Minibinder design against prefoldin subunit 2

The target was prefoldin subunit 2 from Bacillariophyta.

Target sequence: MSTDGRPLDENAVLVKYKELTAECSNLVNKITELEQDRNEHKLVEETLKPLDPNRRAFRLVGGVLVERTVGEVLPSVASNRSNLDEVIKNLEARLETKQKETAAWKAKYNIKTAEEAEAMRKQQMMAQQQSN

Starting binder: PRRRRRELRRLLRRFRRLIELFLIVFLAFADFAEEFSKNPSGHGPSHRDSDSPDDFRANRRAFRVFNRFMSRLERLLREIRRLLEEQ

The predicted pose of the binder on its target:
């Protein structure tokens, strides 16, 4: 049994691991929120797209309804949806980088989750029992 | 309380965005509910330019979209109320 499997400053290593996993969780939550907003914009876009471009529509400008046409409103909705797609794409790239960083930190310091540690204990107990 | 205030602010911004999107669809189809209830086989007399069957199908589609947005708004309002009622 190895006696040197523990990092020098175990508390600091675990604190950083928790920070890394929290950052990943926050990115996932933000991406999920923005995806909901994007899908709502997309639903409006799809609803307006088959309509006559000259049909009446309205924009909300500074709390005032301003009469426009579908042809004028649809590009604004589509632009907002496209901007959301871009922000989501950027956040997904950041999440991927952070996930790789988190996995590397976990592997470097041999950090085990509670579930992983329990599985290791069961496996060790079974192996010991068989050798007896 | 700081985390709760941040969450409430996020929910209120999302609610405002949903309302804006809802109004865009609703106002594009402003006559659909009232005229449909009153005269389901036709369009209102003031709507001659939109008498086509394509407009009828578009109004039915808009009604389904309104229901979808109303469901989303209701869920969001329940979450906002929940946060406001926490002690």
């Amino acid at each position: 049994m190895s006696t040197d499997g523990r990092p020098l400053d175990e508390n600091a290593v675990l604190v950083k691991y928790k920070e890394l996993t929290a950052e990943c969780s926050n990115l996932v939550n933000k991406i999920t929120e923005l995806e909901q907003d994007r899908n709502e914009h997309k639903l409006v876009e799809e609803t307006l797209k088959p309509l006559d471009p000259n049909r009446r529509a309205f924009r909300l400008v500074g709390g005032v309804l301003v009469e426009r046409t579908v042809g004028e409103v649809l590009p604004s909705v589509a632009s907002n949806r496209s901007n959301l797609d871009e922000v989501i794409k950027n956040l997904e790239a950041r999440l991927e980088t952070k996930q790789k960083e988190t996995a590397a930190w976990k592997a470097k310091y041999n950090i085990k989750t509670a579930e992983e540690a329990e599985a290791m204990r069961k496996q060790q107990m079974m192996a010991q029992q068989q050798s007896n | 309380p700081r985390r709760r205030r941040r969450e409430l602010r996020r929910l209120l911004r999302r609610f405002r965005r949903l309302i804006e999107l809802f109004l865009i669809v609703f106002l594009a189809f402003a006559d659909f509910a009232e005229e449909f209830s009153k005269n389901p086989s036709g369009h209102g007399p003031s709507h001659r330019d939109s008498d086509s069957p394509d407009d009828f199908r578009a109004n039915r589609r808009a009604f389904r979209v309104f229901n979808r947005f109303m469901s989303r708004l209701e869920r969001l309002l329940r979450e906002i109320r929940r946060l406001l009622e926490e002690q």

Every structure here was computed, and every statement about binding rests on a prediction for the interface, not on a measurement.

The first variant made four edits in the binder's first helix: R14F, L21E, V25I and L27Y. Arg14 had hydrogen-bonded to target Gln36 and formed salt bridges with Asp37 and Glu40. Leu21 had rested on target Glu40, His41 and Val44, Val25 on Val44, and Leu27 on Phe58 and Leu65. The model judged the variant less likely to bind than the starting design and could not place it reliably. Removing a positive charge and adding a negative one beside the target's acidic residues may have been responsible.

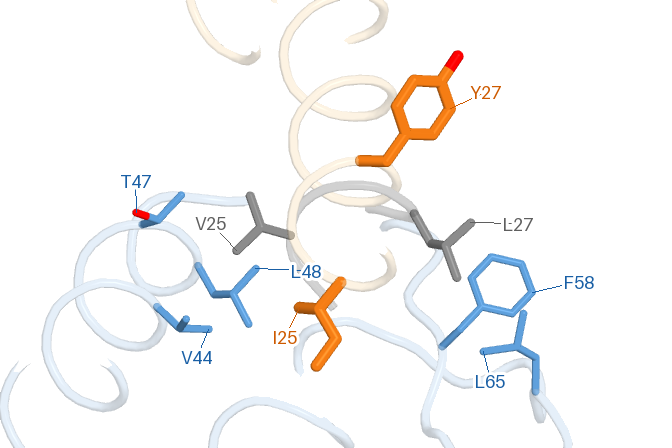
L27Y and V25I near target Val44, Phe58 and Leu65, with the variant laid onto the earlier pose, old side chains in gray, new ones in orange and target residues in blue. In every panel, a dashed line is a polar contact in that particular model; the text counts only contacts that most of the models share.

R72L replaced an arginine in the binder's third helix that lay against target Glu40. The predicted chance of binding hardly moved, and the starting design remained the current lead. Leu72 found no lasting partner, while binder Arg17 settled against target Asp37. The arginine's contact apparently added little at this stage.

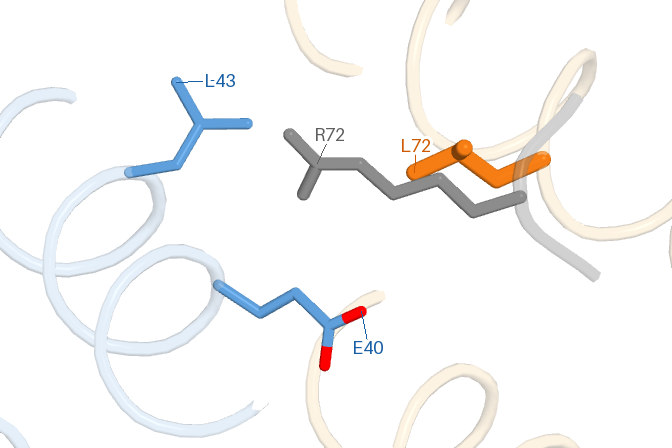
R72L with target Glu40 and Leu43.

D31S and E35D changed two acidic residues of the first helix, neither in steady contact with the target. By the model this variant was more likely to bind, and it became the current lead. Binder Ser31 lay against target Arg56 and hydrogen-bonded to its backbone, while binder Asp35 and Glu34 both formed salt bridges with it. A small polar group near the backbone and acids near the positive side chain plausibly anchored this end of the helix, though the two edits were not tested apart.

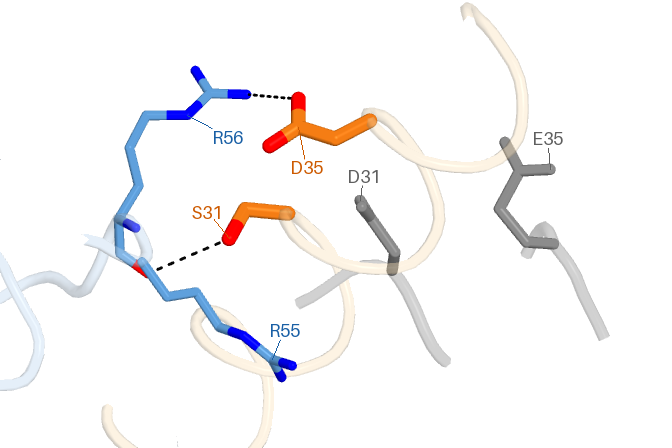
D31S and E35D by target Arg55 and Arg56, with the old binder laid onto the new pose.

A33K put lysine at a first-helix position that had no regular contact with the target. The variant was about as likely to bind as the current lead, by the model, and was not kept. Binder Lys33 made no steady contact either, so its charge presumably had nothing to act on.

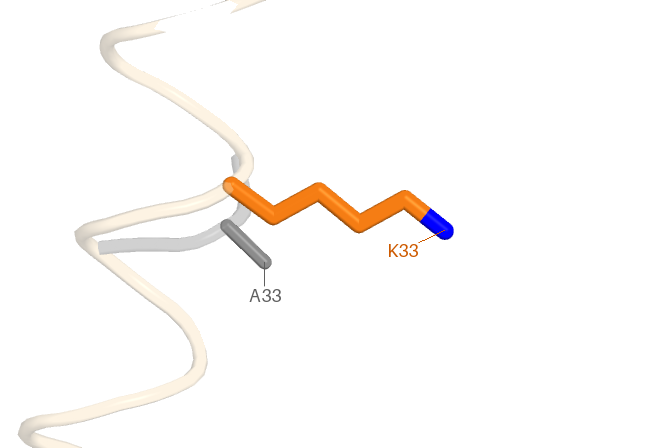
A33K, with no target residue close enough to be drawn.

R68V shortened a third-helix side chain that only grazed target Leu43. The model rated the result more likely to bind, and the edit was carried forward. Binder Val68 touched Leu43 just as lightly. A small nonpolar group may suit a leucine neighbor better than a long charged one, but the contacts did not explain the gain.

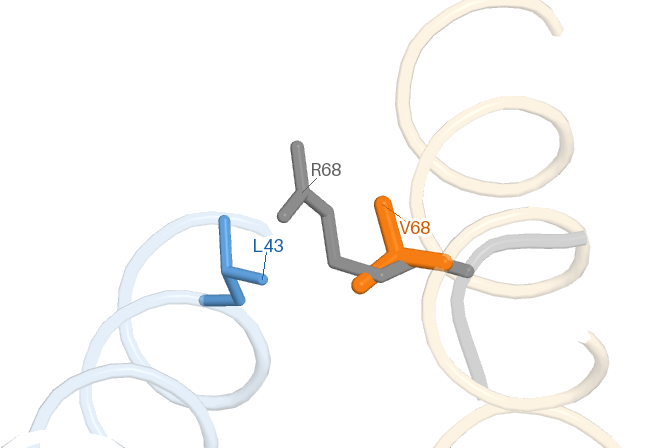
R68V beside target Leu43.

The next variant combined R10N, R17K, L21N and A58I. Binder Arg10 and Arg17 had formed salt bridges with target Glu33 and Asp37, respectively. Binder Leu21 had covered target Glu40, His41 and Val44, and binder Ala58, in the third helix, had brushed target Leu51. Binding became far less likely in the prediction, and the edits were dropped. No dependable pose emerged. Asparagine is a poor substitute for leucine against a valine, although losing the arginines could also have mattered.

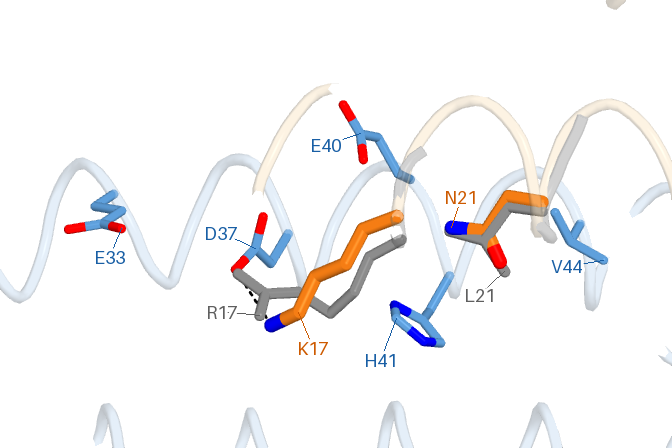
L21N and R17K near target Glu33, Asp37, Glu40, His41 and Val44.

E20R, L21F, A58G and R72Q came together. Binder Glu20 had lain on target Leu60, Leu21 on its usual patch around Val44, and Ala58 lightly on Leu51, while binder Arg72 now paired with target Glu40. The model found this variant much less likely to bind than the current lead. It gave no trustworthy pose from which to read a cause. Phenylalanine may have been too bulky for the leucine's site, and glycine tends to loosen a helix.

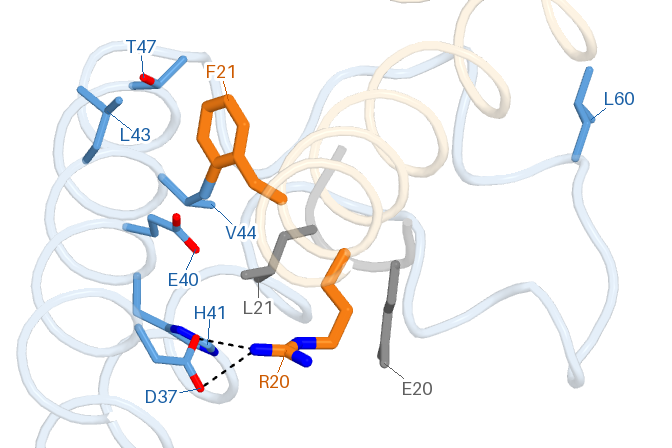
L21F and E20R near target Glu40, His41, Val44 and Leu60.

R14E and I24M altered the binder arginine that paired with target Glu40 and the isoleucine that rested on target Val73. The modelled likelihood of binding fell sharply, so neither was kept. The complex could not be placed with confidence. Charge reversal was a reasonable suspect, since binder Glu14 would have faced an acidic stretch of target helix, but methionine's share was unknown.

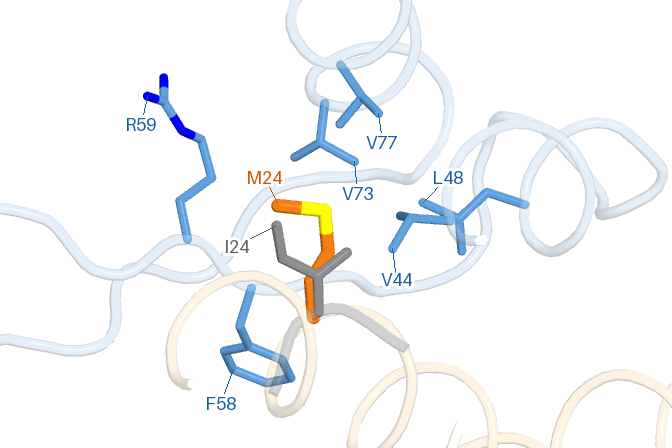
I24M among target Val44, Leu48, Phe58 and Val73.

F26L, L27G, A58E and R72K were made next. Binder Phe26 had no steady partner, Leu27 sat on target Phe58 and Leu65, Ala58 skimmed target Leu51, and Arg72 paired with target Glu40. This variant was more likely to bind, by the model, and took over as the current lead. Binder Glu58 formed a salt bridge with target Arg55, Lys72 kept the one with Glu40, and Leu26 remained free. Binder Gly27 lay lightly along target Arg56, Ala57 and Phe58, while binder Leu23 gained contact with target Leu60 and Leu65, and Ile24 with Leu48. Removing the side chain at 27 may have let the helix approach the target's strand, though no edit was isolated.

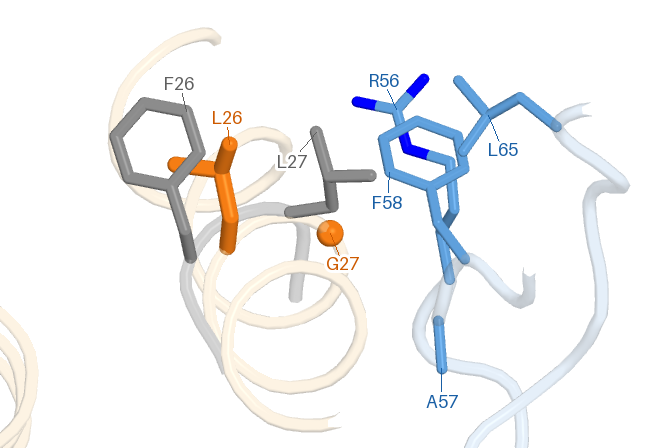
L27G and F26L by target Arg56, Ala57, Phe58 and Leu65.

R10Q, L21K and K72R changed binder residues that had, in turn, brushed target Glu33, covered Glu40, His41 and Val44, and paired with Glu40. The prediction made the variant far less likely to bind, and the current lead stood. Binder Gln10 had no steady contact and Arg72 still paired with Glu40. Binder Lys21 kept the leucine's neighbors and formed salt bridges with target Asp37 and Glu40, but binder Arg14 lost its bridges to those same acids. The lysine may simply have displaced the arginine while bringing a charge into a partly nonpolar site.

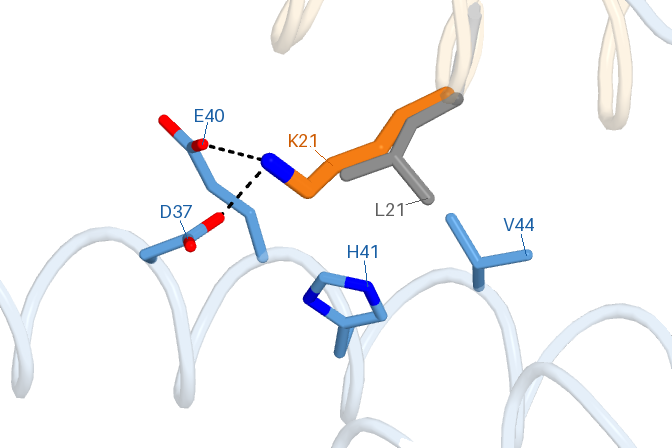
L21K with target Asp37, Glu40, His41 and Val44.

S31D and E58D placed aspartates where binder Ser31 had grazed target Arg56 and binder Glu58 had paired with target Arg55. By the model, binding was less likely, and both edits were left behind. Binder Asp31 lay against both arginines and hydrogen-bonded to the Arg56 backbone, whereas binder Asp58 rested on target Leu51 with no salt bridge. The shorter acid may have failed to reach Arg55, and the added contacts at 31 evidently did not rescue the variant.

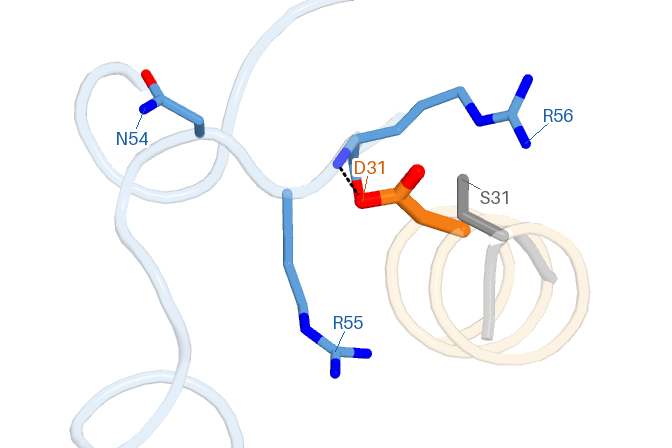
S31D by target Asn54, Arg55 and Arg56.

I19Q, A62T and V65A followed. Binder Ile19 had just reached target Leu60, Ala62 had no steady contact, and Val65 lay on target Leu43 and Thr47. The model considered this variant more likely to bind, making it the current lead. Binder Gln19 settled on Leu60, Thr62 met Thr47, and Ala65 kept both of the valine's partners. Binder Leu23 now lay against target Phe58, and both Leu23 and Ile24 made backbone hydrogen bonds with it. Several contacts were lost, including the bridge from binder Glu58 to target Arg55. The edits together may have reseated the binder closer to the strand.

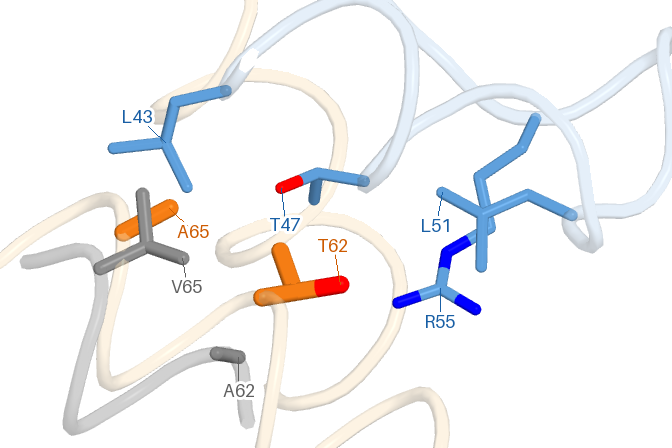
V65A and A62T near target Leu43, Thr47, Leu51 and Arg55.

R14K and L23Q altered binder Arg14, which touched target Gln36 and paired with Glu40, and binder Leu23, which lay on target Phe58, Leu60 and Leu65. The variant came out less likely to bind in the model and was set aside. Binder Lys14 only hydrogen-bonded to Gln36, and Gln23 retained only Leu65. Binder Leu26 also lost a contact with Phe58. The missing salt bridge and the polar side chain on a hydrophobic patch could each have contributed.

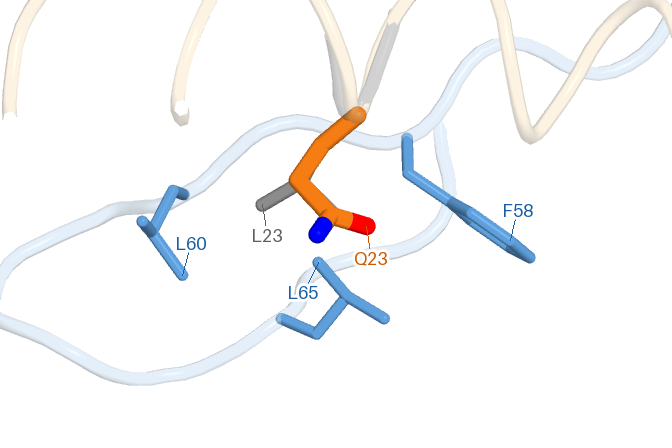
L23Q with target Phe58, Leu60 and Leu65.

Another variant carried R14Y, G27E, N59Q and A65T. Binder Arg14 had engaged target Gln36 and Glu40, Gly27 had skimmed Arg56 through Phe58, third-helix Asn59 had hydrogen-bonded to Arg55, and Ala65 had lain on Leu43 and Thr47. Its predicted chance of binding was lower than the current lead's, and it was discarded. Binder Tyr14 hydrogen-bonded to Gln36 and Glu40, Thr65 did so to Thr47, and Gln59 lost its partner. Binder Glu27 paired with target Arg56 but came close to the like charge of target Glu67. Binder Leu23 lost its hold on Phe58, suggesting that a larger residue at 27 pushed the helix off the strand despite the new polar bonds.

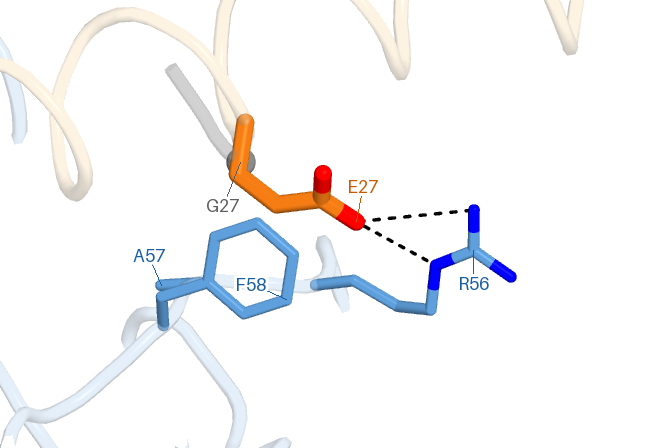
G27E along target Arg56, Ala57 and Phe58.

E20S changed a binder glutamate that by now only brushed target Phe58. The model saw essentially no difference in the likelihood of binding, so the current lead stayed. Binder Ser20 made the same faint contact, as might be expected at the edge of an interface.

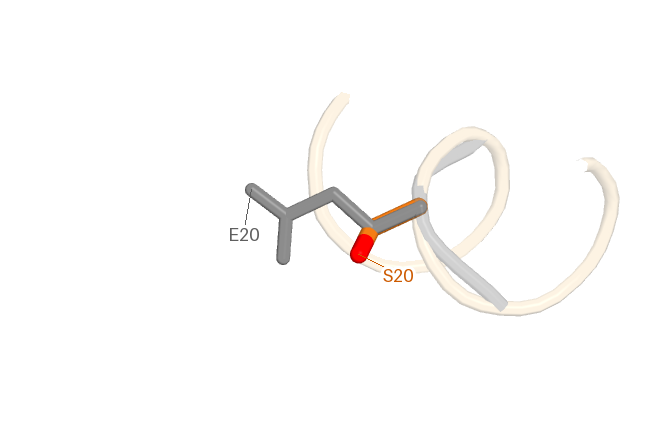
E20S, with no target residue close enough to be drawn.

S31A removed the hydroxyl from a binder serine resting on target Arg55. Binding was about equally likely by the model, and the edit was not adopted. Binder Ala31 lightly touched target Arg55 and Arg56. The hydroxyl appeared dispensable in this pose, and small size may have counted for more.

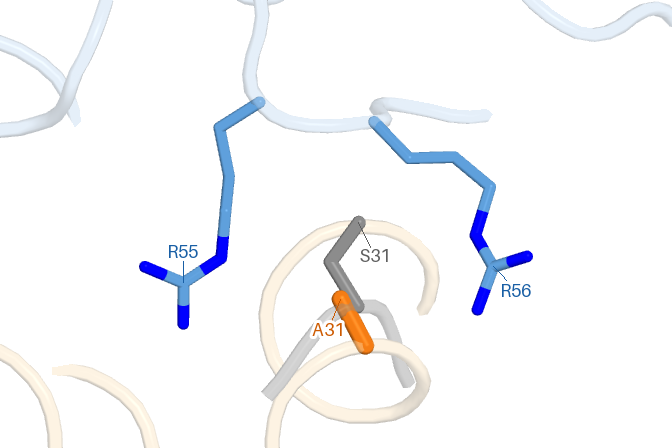
S31A beside target Arg55 and Arg56.

L23E, made alone, changed the binder leucine that covered target Phe58, Leu60 and Leu65 and bonded to the Phe58 backbone. The model rated the variant far less likely to bind, and it was rejected. Binder Glu23 touched only Leu65, and the backbone bonds to Phe58 from both binder positions 23 and 24 disappeared. A charged group probably could not sit on this hydrophobic patch, so the neighboring backbone drew away too.

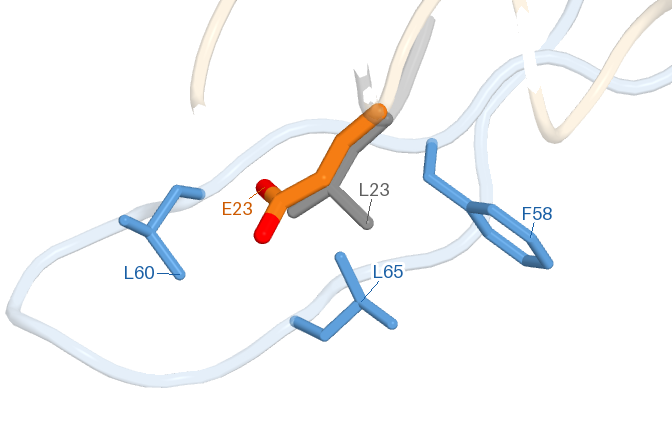
L23E with target Phe58, Leu60 and Leu65.

L21F, L23V, G27S and E58D were combined. Binder Leu21 had lain on target Glu40, His41 and Val44, Leu23 on Phe58, Leu60 and Leu65, Gly27 lightly along Arg56 through Phe58, and Glu58 on Pro50 and Leu51. Predicted binding was much less likely, leaving the current lead in place. The model found no reliable pose. Changing size at several closely fitted positions may have spoiled the fit even though both leucines were replaced by hydrophobic residues.

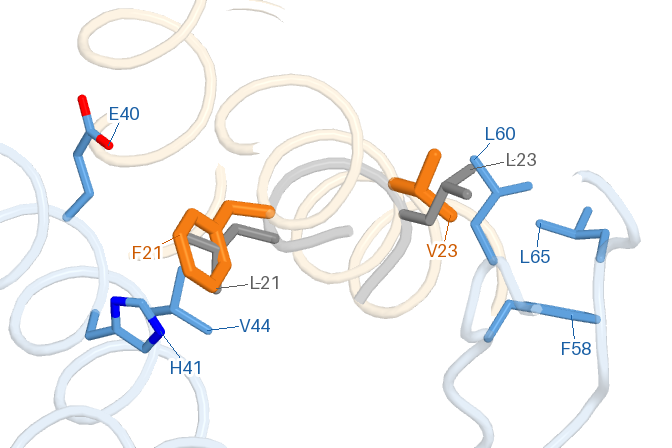
L23V and L21F near target Glu40, His41, Val44, Phe58, Leu60 and Leu65.

R14M, Q19L and F69Y replaced binder Arg14 at target Gln36 and Glu40, Gln19 at target Leu60, and third-helix Phe69 at target Glu40, Leu43 and Val44. By the model, this variant was far less likely to bind and was not retained. Binder Tyr69 kept its neighbors and added a hydrogen bond to the Glu40 backbone, but Met14 only grazed Gln36 and Leu19 had no steady contact. Binder Leu23 and Leu26 came off target Phe58. Losing both the Glu40 salt bridge and the grip on the strand likely outweighed the new bond.

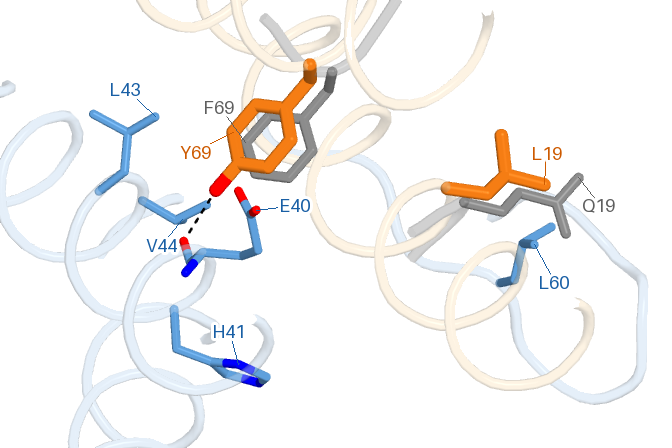
F69Y and Q19L near target Glu40, Leu43, Val44 and Leu60.

The best design overall carried I19Q, F26L, L27G, D31S, E35D, A58E, A62T, V65A, R68V and R72K. The model found it far more likely to bind than the starting design and was confident in its interface.

Final binder: PRRRRRELRRLLRRFRRLQELFLIVLGAFASFAEDFSKNPSGHGPSHRDSDSPDDFRENRRTFRAFNVFMSKLERLLREIRRLLEEQ

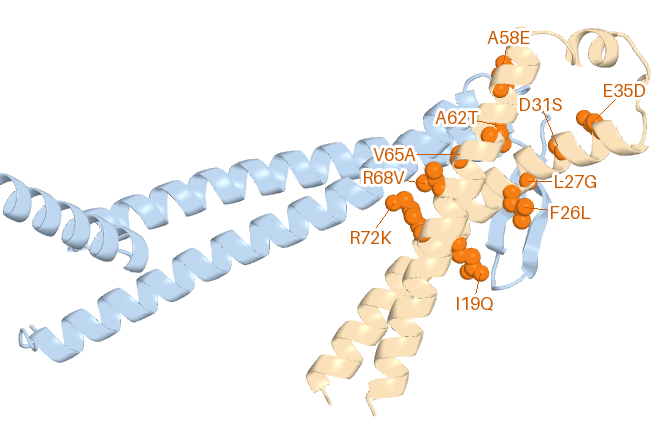
The whole final complex, with the target in pale blue, the binder in pale orange and the side chains that differ from the start as orange spheres.

The predictions favored hydrophobic anchors in the binder's first helix, flanked by complementary charges. Leu23 on target Phe58, Leu60 and Leu65 had the clearest support, since glutamate there was enough to make predicted binding far less likely. Leu21 and Val25 covered target Val44, Ile24 met Leu48, and Leu26 met Phe58. Binder Arg14, Arg17 and Lys72 answered target Asp37 and Glu40, although arginine at 72 had been replaceable early on. Every variant that changed Leu21 or Arg14 fared worse, always in company with other edits.

Along the target's strand, the predictions favored glycine at binder position 27, a small residue at 31, and an acid such as Glu34 within reach of target Arg56. In the third helix they favored compact Thr62, Ala65 and Val68 over target Leu43 and Thr47, with Phe69 on Leu43 and Val44 and Asn59 bonded to Arg55. Binder positions 20 and 33 tolerated the single edits tried. The changes to avoid, by the model, were polar or charged residues at 21 and 23, loss of arginine at 14, added bulk at 21 or 27, and new polar bonds gained at the expense of the close fit against target Phe58.